Design review of a minibinder for a type I restriction modification specificity protein

The target was a bacterial type I restriction modification DNA specificity domain-containing protein.

Target sequence: MTSPFVSLKSLSEIADLQTSKSLIKGLNDSLYTQYGNDVKTSFADLGTSYSGLSGKSIQDFGSGKPFITYLNVYSNNVINEKEFQFVAIKDDEKQNIVKYGDVLFTLSSETPEEVGIGSVYLGKEEVYLNSFCFGIHITKTKVAFPPYLSYYVASTPFRKFIYPYAQGSTRFNLCKANFEKASIILPSLENQKRIYSILKRIAYKIETEKNLLGLYNSQKLYMLCQMFI

Starting binder: MTKKQREKLRQVVPRVPAEVHGEMRILLKEVLKAQGAEEKFPARAEEQKKHFQGLEKKHLRIVDEVLDEVDAEEEAAQ

Structure prediction before any mutation:
């Protein structure tokens, strides 16, 4: 037994983490509601889609060139460049490459609510993509600002939009072609940049305050919650 | 950003949910009971409420600060 009592400060920090997640989500949805009525488009108009790695066997993984894993796309609104894994790619092998600003989506899930989970790659290095994901290289950069798209694809309006394109009964797959052609509405490019700036700065200030207090206590707080709550 | 838009964003800044507040009051009472300190419950519960209000004020301050920064930068760019 490490501690028989969870301190009021520890419980307050847990509440802060919960409200911080709710804050970014609420602001993102509200800003989309205020500004997301300007540009009618589709992902098919915005860019060119491509598949992840093809023709690879389990023996090809573990060394070689970096690739973005399924979990990286699933878990992060922006690809975490510290979480690449590696795959053998021959010099003359043709595989699609993920580039800065590409929007990546998961293709399948066991629940329809989790099909088409999106993430954006903002790294400078050209890397490969897991075979159970697909990417869209945004070419219309005067219409869509890729950093903002990381918030858009995580938004409640987007999740409601993509839901009908999840098809299946026990495993759900994204109807990719139909999804890409479907109409979406974005804020103006100027407002996309404005929304991104607001959300990123708020998230950064919250994270900075948590880093000063939280790194030393996060594992301890989690363990205490598991023991008593 | 307009005054109306800004006020709307302030309204989505979350309060600590009543459910969380209730759960923490229950836990606090059980711990004080186990320590033989039940008479301290009202003061400790009030401290807890003040902590949550402080978290809400922190989030409002951060939102307002960022909105001010963005507005100032856009005005200077004109």
């Amino acid at each position: 037994m490490t501690s028989p009592f969870v301190s009021l400060k520890s419980l307050s920090e847990i509440a802060d983490l919960q409200t911080s997640k709710s804050l970014i989500k609420g602001l993102n949805d509200s800003l989309y509601t205020q500004y997301g009525n300007d540009v009618k488009t589709s992902f098919a108009d915005l860019g060119t889609s491509y598949s992840g790695l093809s023709g690879k066997s389990i023996q090809d993984f573990g060394s070689g060139k970096p690739f973005i894993t399924y979990l990286n796309v699933y878990s992060n609104n922006v690809i975490n460049e510290k979480e690449f894994q590696f795959v053998a790619i021959k010099d003359d092998e043709k595989q699609n490459i993920v580039k800065y600003g590409d929007v990546l989506f998961t293709l399948s899930s066991e629940t329809p609510e989790e099909v088409g989970i999106g993430s954006v790659y903002l790294g400078k290095e050209e890397v490969y993509l897991n075979s159970f994901c697909f990417g869209i290289h945004i070419t219309k950069t005067k219409v869509a600002f890729p950093p903002y798209l990381s918030y858009y694809v995580a938004s409640t309006p987007f999740r409601k939009f993509i839901y009908p394109y999840a098809q299946g009964s026990t495993r759900f797959n994204l109807c990719k072609a139909n999804f890409e052609k479907a109409s979406i509405i974005l804020p103006s490019l100027e407002n996309q940049k404005r929304i991104y700036s607001i959300l990123k700065r708020i998230a950064y200030k919250i994270e900075t305050e948590k880093n000063l207090l939280g790194l030393y206590n996060s594992q301890k707080l989690y363990m205490l919650c598991q023991m008593f709550i | 950003m307009t005054k109306k838009q800004r006020e709307k964003l302030r309204q989505v800044v979350p309060r600590v949910p009543a459910e969380v507040h209730g759960e923490m009051r229950i836990l606090l009472k059980e711990v004080l009971k186990a320590q033989g300190a039940e008479e301290k419950f009202p003061a400790r519960a009030e401290e807890q409420k003040k902590h949550f209000q402080g978290l809400e004020k922190k989030h409002l301050r951060i939102v307002d600060e960022v909105l001010d920064e963005v507005d100032a930068e856009e005005e200077a760019a004109q």

Nothing here was measured; every structure and every effect on binding is a prediction.

Round 1. Carrying Gln48 to Arg and Ile62 to Ser, the binder was predicted to bind far worse than the starting template, with no reliable pose. Both sites lay in its third helix. Gln48 had only grazed target Leu8, whereas Ile62 had nestled against target Ile202, Lys205, Ile206 and Glu209. Small, polar serine probably left that largely hydrophobic surface uncovered, though the arginine may have contributed.

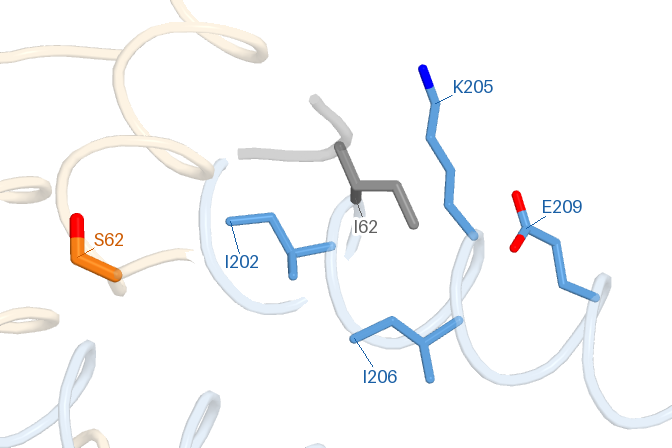
Binder Ile62 to Ser beside target Ile202, Lys205, Ile206 and Glu209, with the old side chain gray, the new one orange and target residues blue. Throughout, dashed lines are the polar contacts of just the one model drawn; the discussion ignores those that don't recur across predictions.

Round 2. With His51 to Gln, the predicted affinity fell steeply, and the binder could not be placed with confidence. This third-helix histidine had made only slight contact with target Ser12, too little to explain the loss. Its ring may have offered a shape or hydrogen-bonding geometry that flexible glutamine could not.

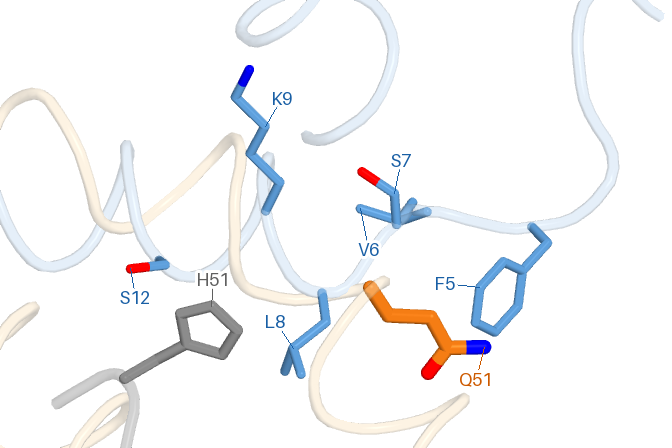
Binder His51 to Gln near target Leu8, Lys9 and Ser12.

Round 3. Against the target, Leu27 to Ile made for a much worse binder in the model, leaving its position uncertain. The leucine, in the second helix, had rested on target Leu11. Isoleucine is equally hydrophobic but branches nearer the backbone, so shape or helix stability was the likely problem.

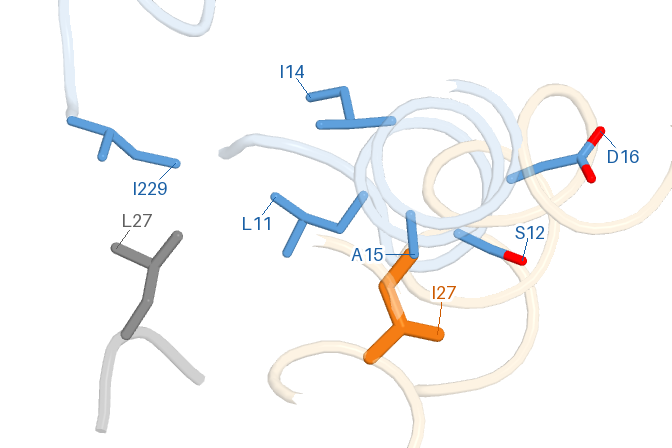
Binder Leu27 to Ile near target Leu11, Ile14 and Ala15.

Round 4. When Lys8 to Leu was engineered into the binder, the target was predicted to find it a tighter partner. Either side chain at this first-helix site only brushed target Gln34, but the pose shifted. Binder Met1 reached target Arg194, Val13 reached target Leu27, and Gln5 gained a backbone hydrogen bond with target Tyr35. Binder Gln5, Leu9 and Val12 lost packing against target Gln34, Leu27 and Gly26, respectively. The benefit seemed indirect, and this variant became the template.

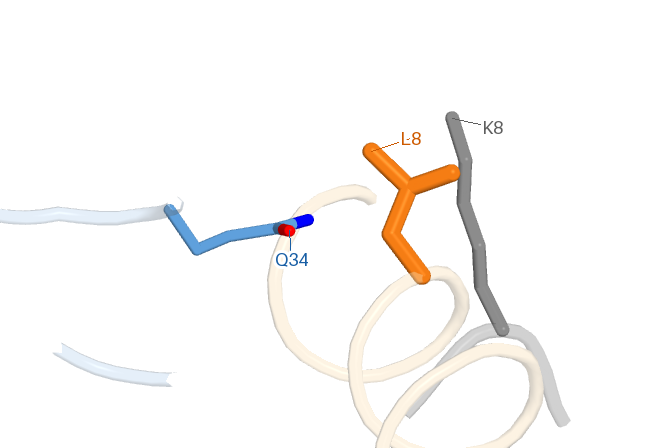
Binder Lys8 to Leu beside target Gln34.

Round 5. Carrying Val66 to Asp, the binder was expected to bind much more weakly than the template, and no dependable complex emerged. The third-helix valine had sat among target Ile198, Arg201, Ile202 and Lys205. Although the basic residues might seem to invite an acid, burying a charge against the isoleucines probably cost more than it returned.

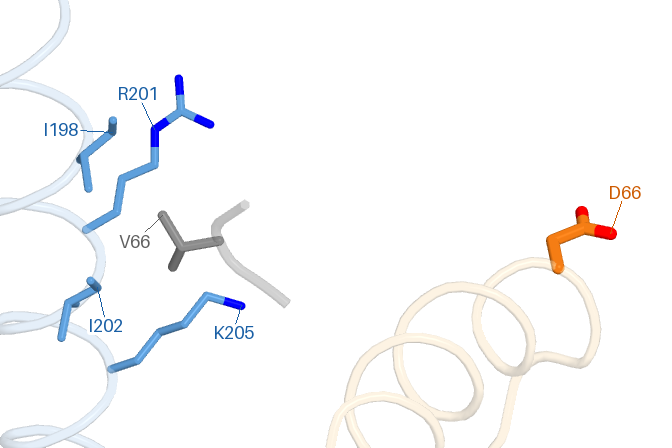
Binder Val66 to Asp among target Ile198, Arg201, Ile202 and Lys205.

Round 6. With Val66 to Gln, the computed affinity dropped sharply, and the pose was again unresolved. Glutamine is neutral, so charge alone could not account for both results here. The hollow by target Ile198 and Ile202 appeared to need a compact, nonpolar side chain.

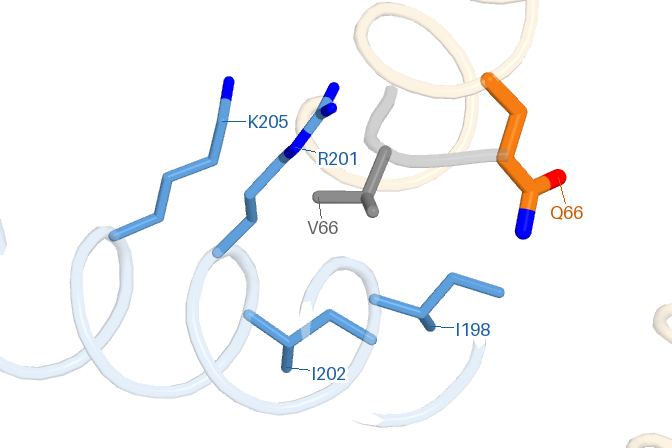
Binder Val66 to Gln among target Ile198, Arg201, Ile202 and Lys205.

Round 7. Glu73 to Phe made for a far poorer binder in the prediction, with no trustworthy placement. Late in the third helix, the glutamate had formed a salt bridge with target Arg201. An aromatic ring can stack on arginine, but here it apparently could not replace the charge pairing.

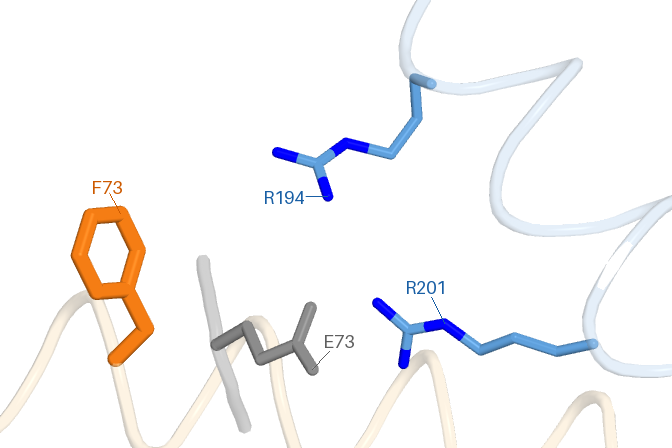
Binder Glu73 to Phe near target Arg194 and Arg201.

Round 8. With Phe52 to Ile and Arg61 to Pro built into the third helix, the target was predicted to find the binder a far looser partner, its docking unclear. Phe52 had covered target Ala15, and Arg61 had paired with target Glu209. Proline removed that charge and probably disrupted the helix, so the effect of the smaller isoleucine could not be judged separately.

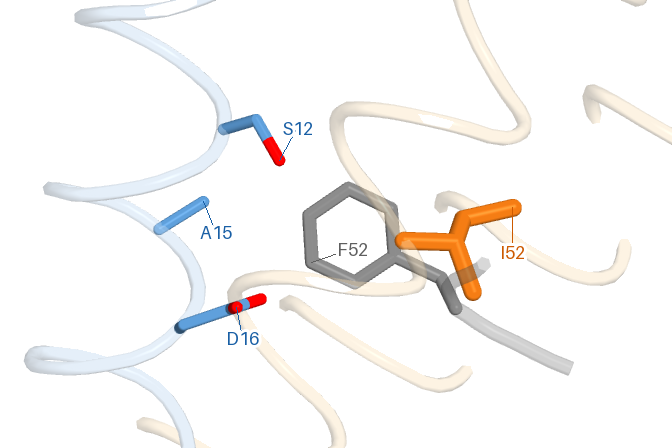
Binder Phe52 to Ile near target Ser12, Ala15 and Asp16.

Round 9. Carrying Ile62 to Thr and Glu69 to Lys, the binder was computed to bind far worse than the template and lacked a credible pose. Threonine, like serine earlier, offered less hydrophobic surface to target Ile202 and Ile206. Lysine put a positive charge where Glu69 had formed salt bridges with target Arg201 and Lys205. Either mutation could have sufficed.

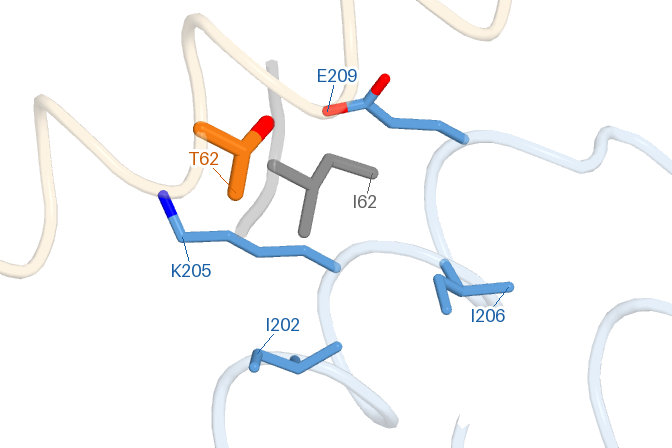
Binder Ile62 to Thr beside target Ile202, Lys205, Ile206 and Glu209.

Round 10. With Leu28 to Trp and Val66 to Lys, the modelled affinity fell heavily, and the complex was poorly defined. Second-helix Leu28 had lain against target Leu11 and Ala15, where tryptophan may have been too bulky. Lysine brought a long, charged chain to the valine's hydrophobic site, beside target Arg201 and Lys205. This fitted the earlier Val66 results, though the two effects were not separated.

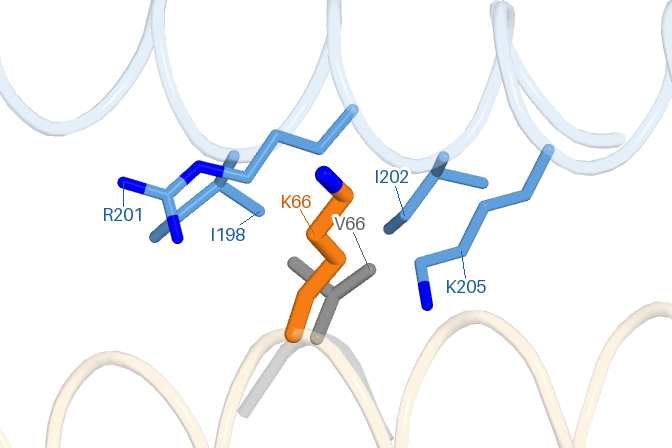
Binder Val66 to Lys among target Ile198, Arg201, Ile202 and Lys205.

Round 11. Against the target, Leu28 to Tyr made for a much weaker predicted binder, with no convincing pose. Here an aromatic residue was tested alone at this position. The result suggested that the space by target Leu11 and Ala15 suited leucine but had little room for a large ring.

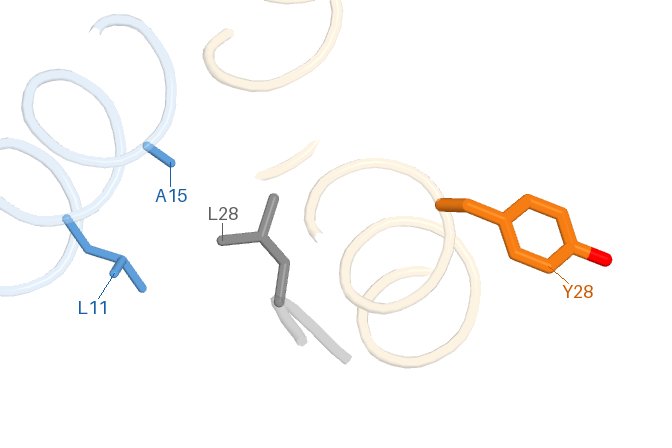
Binder Leu28 to Tyr beside target Leu11 and Ala15.

Round 12. When Leu55 to Gly and Lys58 to Asp were introduced, the target was expected to hold the binder far more loosely, in no well-defined orientation. In the third helix, Leu55 had leaned on target Asp16 and Thr19, and Lys58 on target Glu209. Glycine removed the packing side chain and tends to loosen helices, while aspartate set one acid near another. Both were plausible causes.

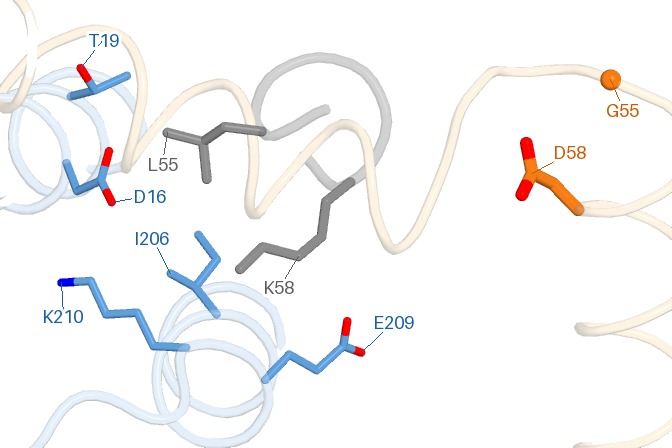
Binder Leu55 to Gly and Lys58 to Asp near target Asp16, Thr19 and Glu209.

Round 13. Carrying Leu9 to His and Arg44 to Lys, the binder was predicted to bind much worse than the template, and its placement was doubtful. First-helix Leu9 had touched target Tyr35, and third-helix Arg44 had lain against target Phe5. Histidine added polarity at a hydrophobic contact, while lysine kept the charge but lost arginine's flat guanidinium group. Their shares of the loss remained unknown.

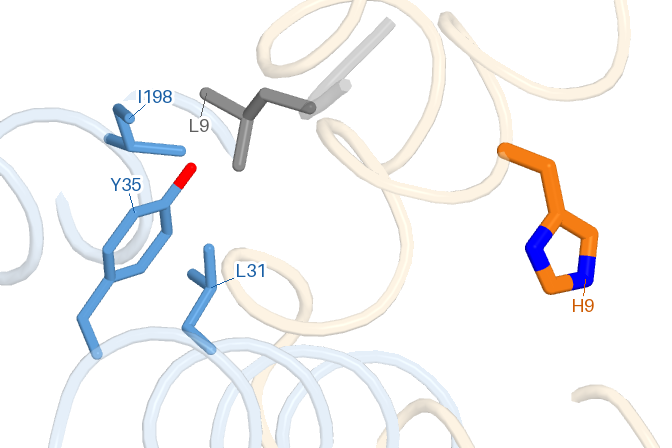
Binder Leu9 to His near target Leu31, Tyr35 and Ile198.

Round 14. With Gln48 to Glu and Glu65 to Tyr, the expected affinity dropped a long way, and no firm pose remained. Gln48 had skimmed target Leu8, Leu11 and Ser12, where a charge may have been unwelcome. Third-helix Glu65 had formed a salt bridge with target Lys205 while sitting near the like charge of target Glu209. Tyrosine removed both attraction and repulsion, and neither mutation was tested alone.

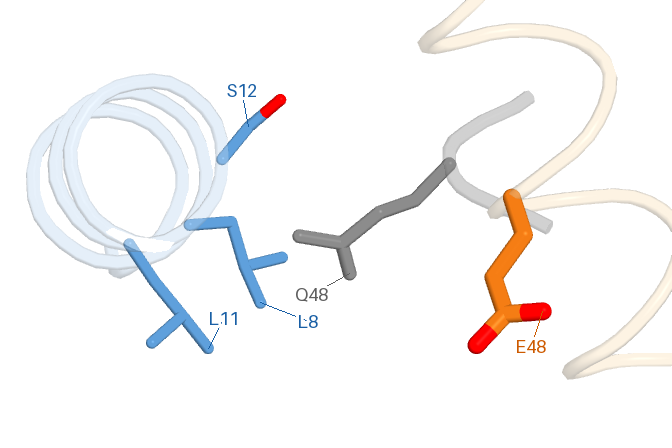
Binder Gln48 to Glu near target Leu8, Leu11 and Ser12.

Round 15. Arg25 to His and Lys33 to Ala together made for a better binder in the model. Neither second-helix position touched the target consistently, before or after, so direct contacts did not explain the gain. The pose shifted, bringing binder Gln5 and Leu8 onto target Gln34 and binder Leu9 onto target Leu27, while the Met1, Val13 and Gln5 backbone contacts gained in round 4 disappeared. Both mutations were carried forward in the new template.

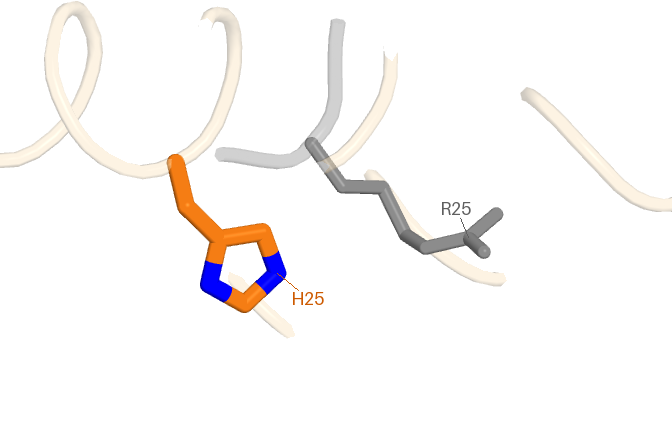
Binder Arg25 to His, with no target residue close enough to be drawn.

Round 16. With Glu69 to Ile and Glu73 to Phe engineered in, the target was predicted to find the binder a much looser partner, without a reliable binding mode. Both glutamates had paired with target Arg201, and Glu69 also with target Lys205. Hydrophobic replacements presumably left those charges less well compensated. Glu73 to Phe alone had been very damaging in round 7, so the isoleucine's part was unclear.

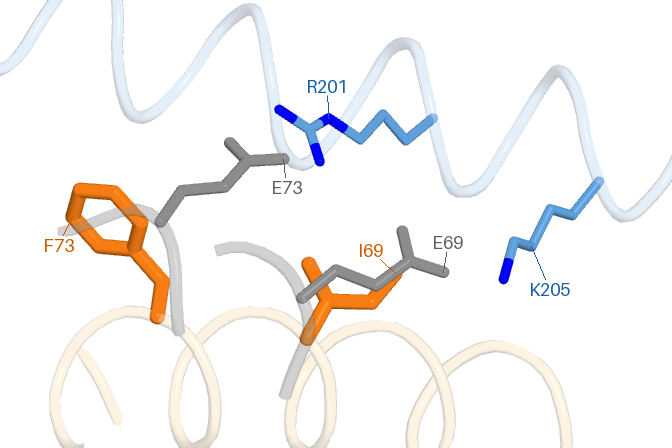
Binder Glu69 to Ile and Glu73 to Phe near target Arg201 and Lys205.

Round 17. Carrying Val12 to Ser and Met24 to Leu, the binder was predicted to bind worse than the template. In the first helix, serine kept the valine's contact with target Gly26 but lost target Leu27. In the second, leucine kept target Leu11 but exchanged target Ile14 and Ala15 for Ser12. Binder Val13 and Pro14 gained contacts around target Thr19, Ser22 and Leu23, while binder Val20, Leu28 and Val31 lost target Gln18, Leu11 and Val6, respectively. Thinner hydrophobic packing was a plausible cause, attributable to neither mutation alone.

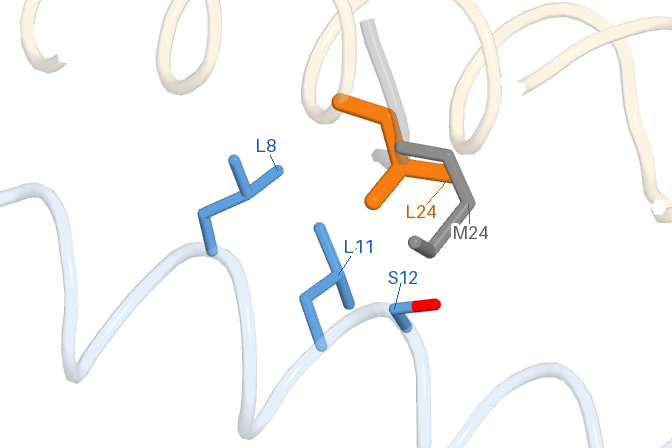
Binder Met24 to Leu near target Leu8, Leu11 and Ser12.

The best design was the round 15 template, carrying Lys8 to Leu, Arg25 to His and Lys33 to Ala. It had a confidently modelled interface and was predicted to bind far better than the starting binder.

Final binder: MTKKQRELLRQVVPRVPAEVHGEMHILLKEVLAAQGAEEKFPARAEEQKKHFQGLEKKHLRIVDEVLDEVDAEEEAAQ

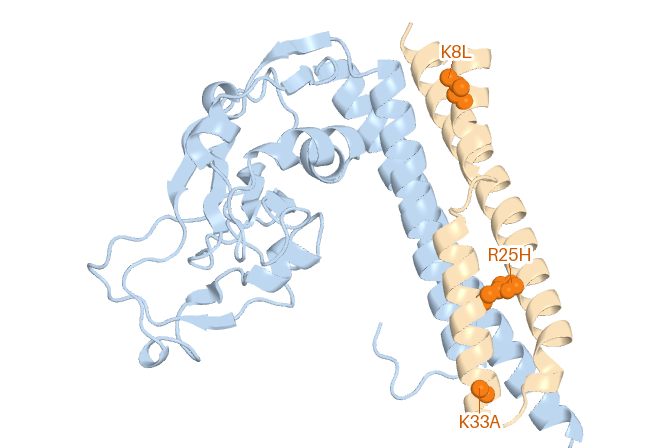
The final complex, with the target pale blue, the binder pale orange and the side chains that differ from the start as orange spheres.

The predictions favored a binder that covered two hydrophobic areas with closely fitted side chains. Target Ile198, Ile202 and Ile206 were met by binder Ile62 and Val66, with valine preferred to every polar or charged replacement tried. Target Leu11 and Ala15 were met by binder Met24, Leu27, Leu28 and Phe52, where shape seemed to matter as much as hydrophobicity. Around these areas, the models favored acids at binder positions 65, 69 and 73 facing target Arg201 and Lys205, and Arg61 facing target Glu209. They also favored His51, which in the final complex hydrogen-bonded to target Ser12 and Asp16. Single mutations supported binder Leu27, Leu28, His51, Val66 and Glu73; the other positions rested on contacts and paired mutations.

The predicted gains came from positions at the rim or away from the interface. The changes to avoid, by these predictions, were polar residues on the hydrophobic patches, large rings at binder position 28, isoleucine at 27, loss of the acids facing target Arg201 and, probably, proline or glycine in the third helix.